The surface covered by this minibinder was largely helical, with exposed nonpolar side chains bordered by charged residues and polar loops. It belonged to a bacterial glycosyl transferase family 28 C-terminal domain-containing protein. All structures and binding changes described here were computed, not measured.

Target sequence: MIFVTVGNHYQGFDRLLKKVDEIAPRLTDDIVVQKGYSEYCPQHTRYFDFVPMDEAVEFIKKSNLVISHAGIGTIILCKEHGKPLIIFPRRKKFGEHGTDHQMEIAKALEDRKEAHIHVIYEETRLEEKIKEILKDKGRYVSLGNEGRSNLIGIIKTFIEK

Starting binder, the first running best: MDELKKAALKFIDIFKEEAEKDDDGGSGFSEEAEKEFDKQIDILFNQEIFVEALFPPYGPYFPKNFSPNDPDDREEFSDLAEVLFYDVYRDLQ

Here is the predicted structure of the unmutated complex.
């Protein structure tokens, strides 16, 4: 399963949704789309607007690939569950975000060169990247949460006192 | 740190409520839970406590000038907080 998410931002991300819908008939994997506030309704994929956090996490856990806006929450969840991730940042010039904030996040991720995180800046690169990643899907492993567990451990200890 | 503990307990209650209400066909938080979530986000973001805790693993992903009055910064902080406190909730189950 491929999980596609645009996050909860109030401006739509139709540019990503339209490209995914165009590609979907050429893929054999099931595609599920979280479209948020976007106006475009996919014709070749299942979709929903929003779901509770526990359902969103289950979609990520069940996925072989996640395709996402450059949202910090989704990036963290994919790292935790060892899921390959394609990041496609929202742009101010297309009315997708109030700033180019997601471009900063995408560039930082690209500069870190993490093996499971792939950044594209043009939707025309999406189909090629999907096919490249799916050829290697047996090589992705969970990265664990050792660094993250320190922060969560601090919070849990604080709550329990 | 009292505010972090209070916020964590509130988020845990919100996630418990959401799990119990799933019979409503996948609705998100109740209106009351959404208001409480937003209130706790405002408290944490204005006090910068959460940002300091995040710096070692997530600092490179945040813009330098996070502001509680910038809707984009608040949105990113809220998304991160939801993930982290959901993980705390799950670990306590």
């Amino acid at each position: 399963m491929i999980f596609v998410t645009v996050g909860n931002h109030y401006q739509g991300f139709d540019r990503l949704l339209k490209k995914v819908d165009e590609i979907a008939p050429r893929l054999t994997d099931d595609i599920v789309v979280q479209k948020g506030y976007s106006e475009y309704c996919p014709q070749h994929t299942r979709y929903f607007d929003f779901v509770p956090m526990d359902e969103a996490v289950e979609f990520i856990k069940k996925s072989n690939l996640v395709i996402s806006h450059a949202g910090i929450g989704t990036i963290i969840l994919c790292k935790e569950h060892g899921k390959p991730l394609i990041i496609f940042p929202r742009r101010k010039k297309f009315g997708e975000h109030g700033t180019d904030h997601q471009m900063e996040i995408a560039k930082a991720l690209e500069d870190r060169k993490e093996a499971h995180i792939h950044v594209i800046y043009e939707e025309t690169r999406l189909e090629e990247k999907i096919k490249e990643i799916l050829k290697d899907k047996g090589r992705y492993v969970s990265l664990g949460n050792e660094g993250r567990s320190n922060l969560i451990g601090i919070i849990k200890t604080f709550i329990e006192k | 740190m009292d505010e972090l503990k209070k916020a964590a307990l509130k988020f845990i209650d919100i996630f418990k409520e959401e799990a119990e209400k799933d019979d409503d066909g996948g609705s998100g938080f109740s209106e009351e839970a959404e208001k409480e979530f937003d209130k706790q986000i405002d408290i944490l973001f204005n006090q910068e406590i959460f940002v300091e805790a995040l710096f070692p693993p997530y600092g490179p992903y945040f813009p330098k000038n996070f502001s509680p009055n910038d809707p984009d910064d608040r949105e990113e902080f809220s998304d991160l907080a939801e993930v982290l406190f959901y993980d705390v909730y799950r670990d306590l189950q």

## Candidate 1: D91N

In binder helix 4, D91N left predicted binding about the same. The aspartate's salt bridge to target K156 became a hydrogen bond from asparagine, suggesting that a neutral polar partner sufficed here. The edit was not kept.

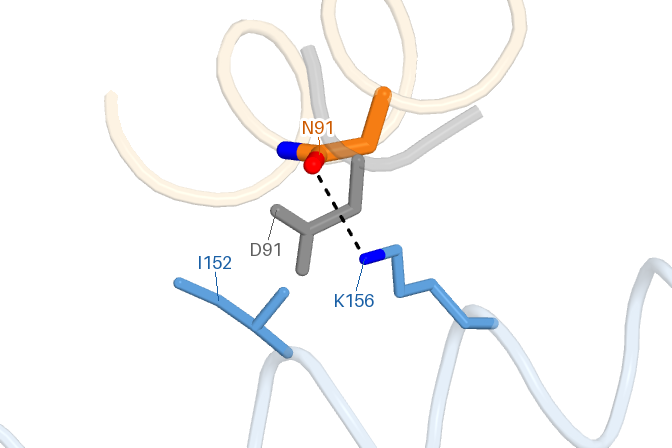
D91N near target I152 and K156, with the old side chain gray, the new one orange and target residues blue. Throughout, dashed lines are the polar contacts of just the one model drawn; some don't hold up in repeat predictions, and the text doesn't count them.

## Candidate 2: L80S and E82V

L80S with E82V was expected to weaken binding. In binder helix 4, L80 had rested against target I72 and I76, and E82 against target M53. The variant could not be placed reliably. Serine probably covered the isoleucines poorly, but neither edit was tested alone.

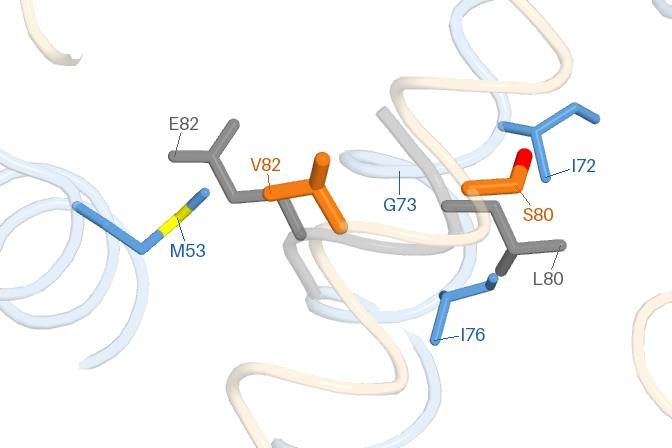
L80S and E82V near target M53, I72, G73 and I76.

## Candidate 3: Y86L

Predicted binding for Y86L was lower than for the running best. The helix 4 tyrosine had spanned target M53, D54 and V57. Leucine may have lacked the ring's reach, though no dependable model of the complex emerged to show this.

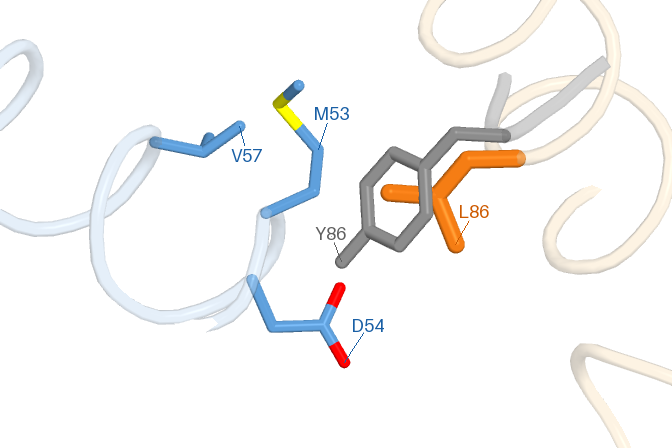
Y86L beside target M53, D54 and V57.

## Candidate 4: E18Y and E76R

E18Y in binder helix 1, with E76R in helix 4, weakened modelled binding. Binder E18 had touched target P52, while binder E76 lay against target I72 and hydrogen-bonded to its backbone. Both replacements were bulkier, but the variant's placement was too uncertain to establish crowding.

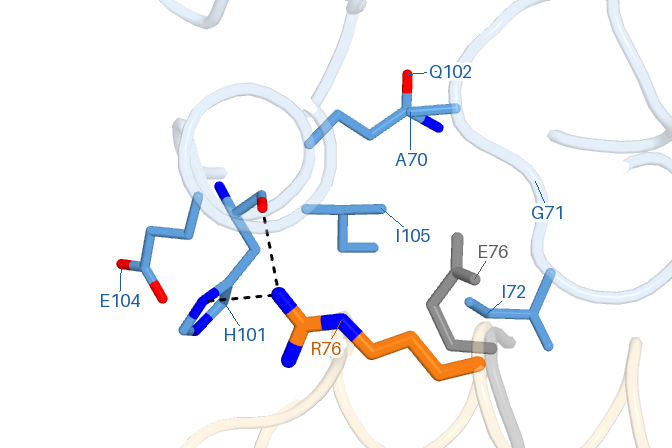
E76R among target A70, I72, H101, E104 and I105.

## Candidate 5: P57E

P57E was expected to improve binding. The proline in binder helix 3 had made no consistent contact, whereas glutamate reached target S149 and hydrogen-bonded to it. This polar link plausibly helped, as might removing proline from a helix. Elsewhere, binder Y86 gained a hydrogen bond to target D54, and binder D72 lost one to target H97. This candidate became the running best.

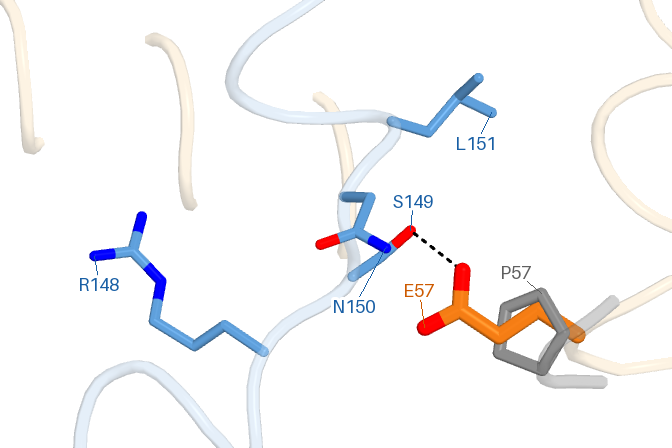
P57E beside target R148, S149, N150 and L151.

## Candidate 6: Y61Q and D87P

Computed binding for Y61Q with D87P fell below that of the running best. In helix 3, binder Y61 had contacted target I72, L109, R112 and E114; glutamine retained only R112. Proline at binder position 87 still touched target I152 but may have strained helix 4. The binder shifted and lost its E57 link to target S149. Either edit could have been responsible.

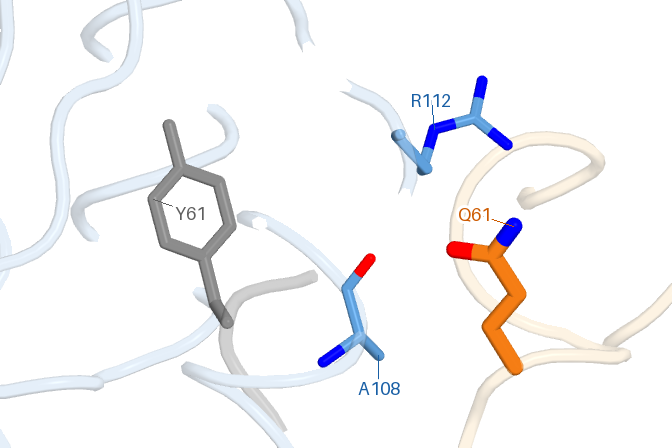
Y61Q near target A108 and R112, with the old binder laid onto the new pose.

## Candidate 7: L9I and Y58L

Together, L9I and Y58L greatly weakened predicted binding. Position 9 in binder helix 1 only grazed target I159 with either side chain. At position 58 in helix 3, leucine kept target I76 but traded S149 for L151, while binder L54 lost its contact with that target leucine. Losing the broad aromatic ring seemed the likelier cause, though it was not isolated.

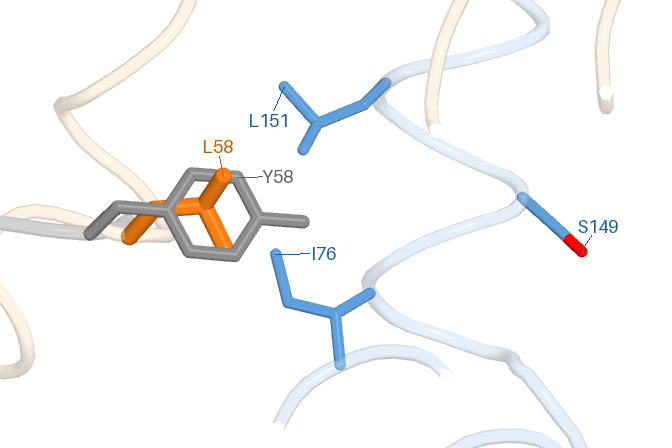
Y58L near target I76, S149 and L151.

## Candidate 8: L4M and G26L

L4M with G26L was expected to leave binding about level. In binder helix 1, methionine lay against target F158 as leucine had, a conservative nonpolar exchange. Binder loop position 26 only skimmed the region around target F50 before and after. Neither edit was carried forward.

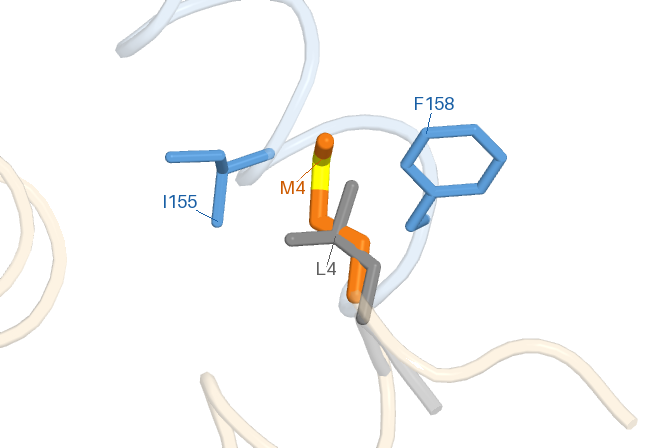
L4M beside target I155 and F158.

## Candidate 9: A8V and V83Y

Modelled binding for A8V with V83Y was far below that of the running best. Binder A8 in helix 1 had sat against target I159, and binder V83 in helix 4 against target G73, I76 and L77. Larger side chains may have overfilled these sites, but no trustworthy arrangement was obtained to check either.

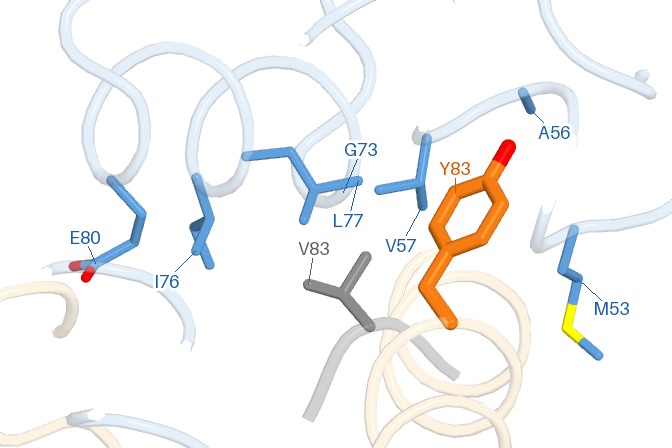
V83Y among target M53, V57, G73, I76 and L77.

## Candidate 10: D87K

In binder helix 4, D87K weakened predicted binding. Aspartate had sat near the like-charged target E80; lysine formed a salt bridge with it and a hydrogen bond to target H81. These attractive local contacts did not explain the result. Farther away, contacts were both gained and lost, the losses including binder D72's hydrogen bond to target T99.

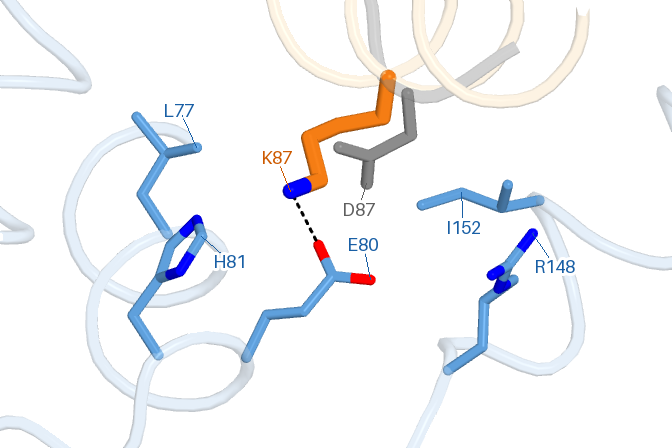
D87K near target E80, H81, R148 and I152.

## Candidate 11: L54N and D91E

L54N with D91E was expected to weaken binding. In helix 4, glutamate preserved binder D91's salt bridges to target R148 and K156. In helix 3, binder L54 had leaned on target L151, whereas asparagine merely brushed N150. Binder E57 also lost its hydrogen bond to target S149, so disturbance of helix 3 was the more plausible explanation.

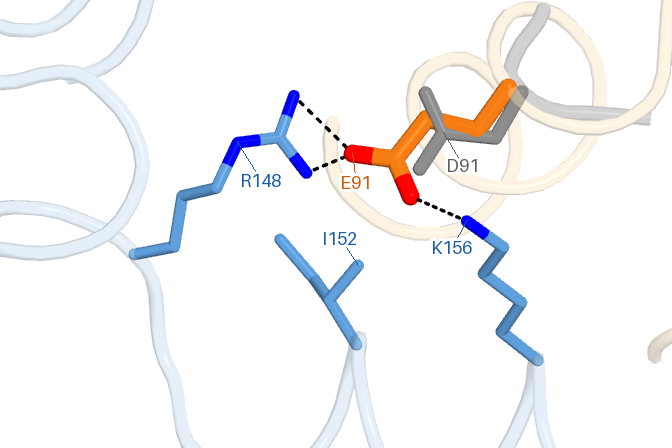
D91E near target R148, I152 and K156.

## Candidate 12: F62W

Computed binding for F62W was lower than for the running best. This binder loop phenylalanine had touched target I72, but tryptophan found no lasting contact. The larger ring apparently could not use the same nonpolar site.

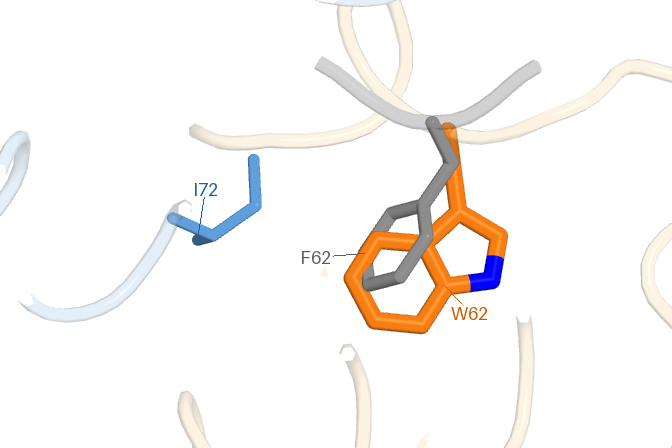
F62W near target I72.

## Candidate 13: P63S and E76Q

P63S in a binder loop, with E76Q in helix 4, greatly strengthened predicted binding. Serine touched target H101 more lightly than proline had. Glutamine lost H101 but kept target I72 and I105, including the hydrogen bond to the I72 backbone. In helix 3, binder I49, F50 and Y58 gained contacts with target F158, I155 and I72 respectively, although some other contacts lapsed.

A neutral amide may have been easier to bury than a carboxylate, or a freer loop may have let helix 3 settle. Neither edit could be credited alone, and both joined P57E in the running best.

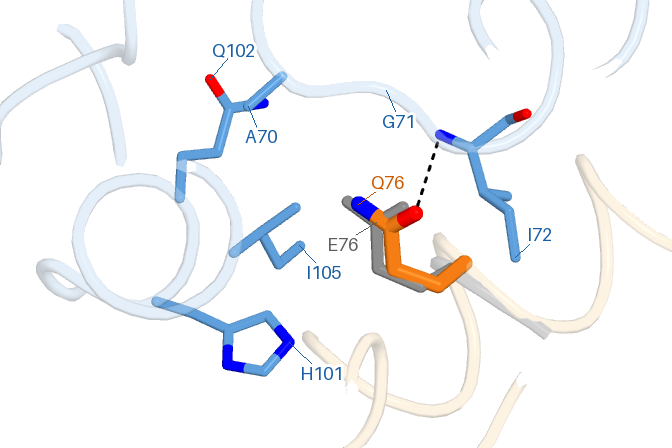
E76Q among target A70, I72, H101 and I105.

## Candidate 14: D87K

On the new running best, D87K was expected to weaken binding sharply. Here binder D87 had formed a salt bridge with target R148. Lysine gave that up and touched target E80 and I152 without bridging to E80. The lost pairing may explain why the penalty exceeded that in candidate 10.

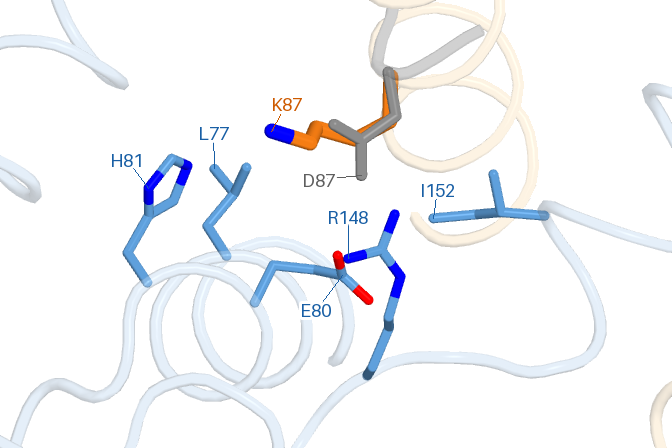
D87K beside target L77, E80, R148 and I152.

## Candidate 15: L4H and A53G

Predicted binding for L4H with A53G was far below that of the running best. Histidine in binder helix 1 still met target F158, but glycine in helix 3 lost alanine's contact with target I154. Binder I49 also parted from target F158. Added polarity and a less stable helix could each have contributed.

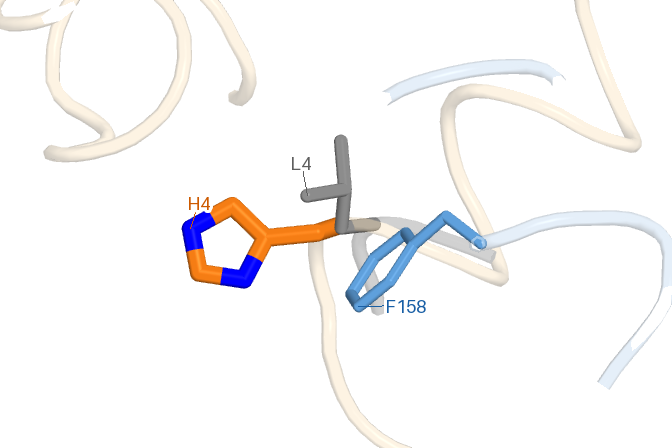
L4H beside target F158.

## Candidate 16: Y58W and Y61K

In binder helix 3, Y58W and Y61K together greatly weakened modelled binding. Binder Y58 had covered target I72, I76 and L151 and hydrogen-bonded to S149; tryptophan retained only I76. Binder Y61 had lain across target I72, I75, I105 and L109, whereas lysine left that patch and sat near the positive target R112. Lost packing and charge repulsion were both plausible costs.

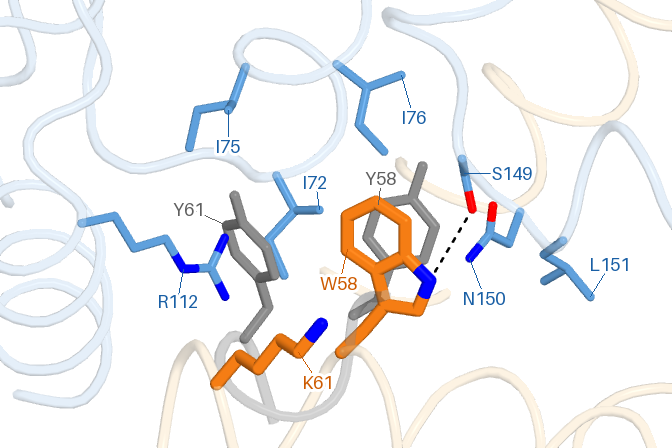
Y58W and Y61K near target I72, I76, R112 and S149.

## Candidate 17: F50Y and L54I

F50Y with L54I was expected to weaken binding greatly. In helix 3, binder F50 had nestled against target L151 and I155, but tyrosine held no stable contact. Binder I54 engaged target L151 more than leucine had. The added hydroxyl may have suited this nonpolar site poorly, though the β-branched isoleucine could also have disturbed the helix.

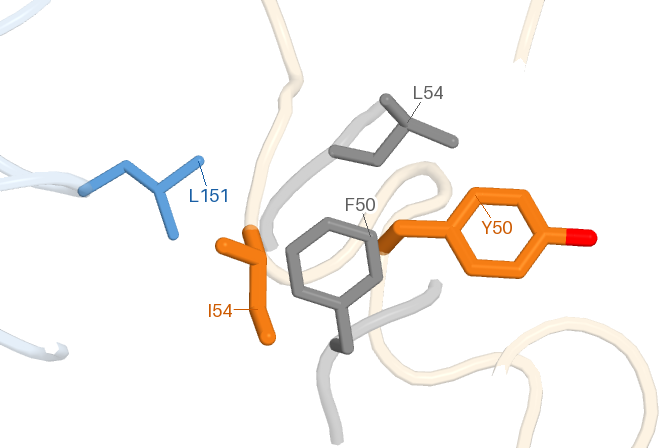
F50Y and L54I near target L151, with the old binder laid onto the new pose.

## What the target wanted

The best design overall was candidate 13, which carried P57E, P63S and E76Q and was predicted to bind far better than the start.

Final sequence: MDELKKAALKFIDIFKEEAEKDDDGGSGFSEEAEKEFDKQIDILFNQEIFVEALFPEYGPYFSKNFSPNDPDDREQFSDLAEVLFYDVYRDLQ

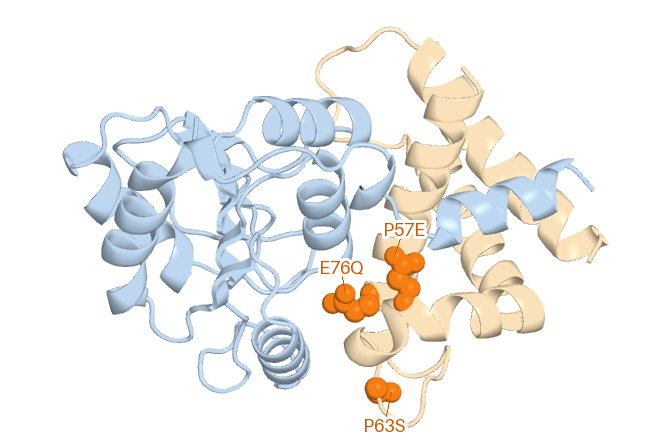
The final complex, with the target pale blue, the binder pale orange and the side chains changed by P57E, P63S and E76Q as orange spheres.

The predictions favored a closely fitted nonpolar core. Binder Y58, Y61, L80 and V83 covered the patch around target I72 and I76, and binder Y86 spanned target M53 to V57. Binder L4, A8, F50, A53, L84 and V88 lined the target helix from L151 to I159, with methionine tolerated at binder position 4.

Around that core, they favored binder glutamate at 57 for target S149, serine at 63 together with neutral glutamine at 76, aspartate at 87 near target R148, and an acid or amide at 91 for target K156. They disfavored Y86L, F62W and D87K individually. Paired edits also suggested, less certainly, avoiding extra bulk at binder positions 8 and 83, replacement of the aromatics at 50, 58 and 61, polar residues on nonpolar patches, and new glycine or proline within the helices.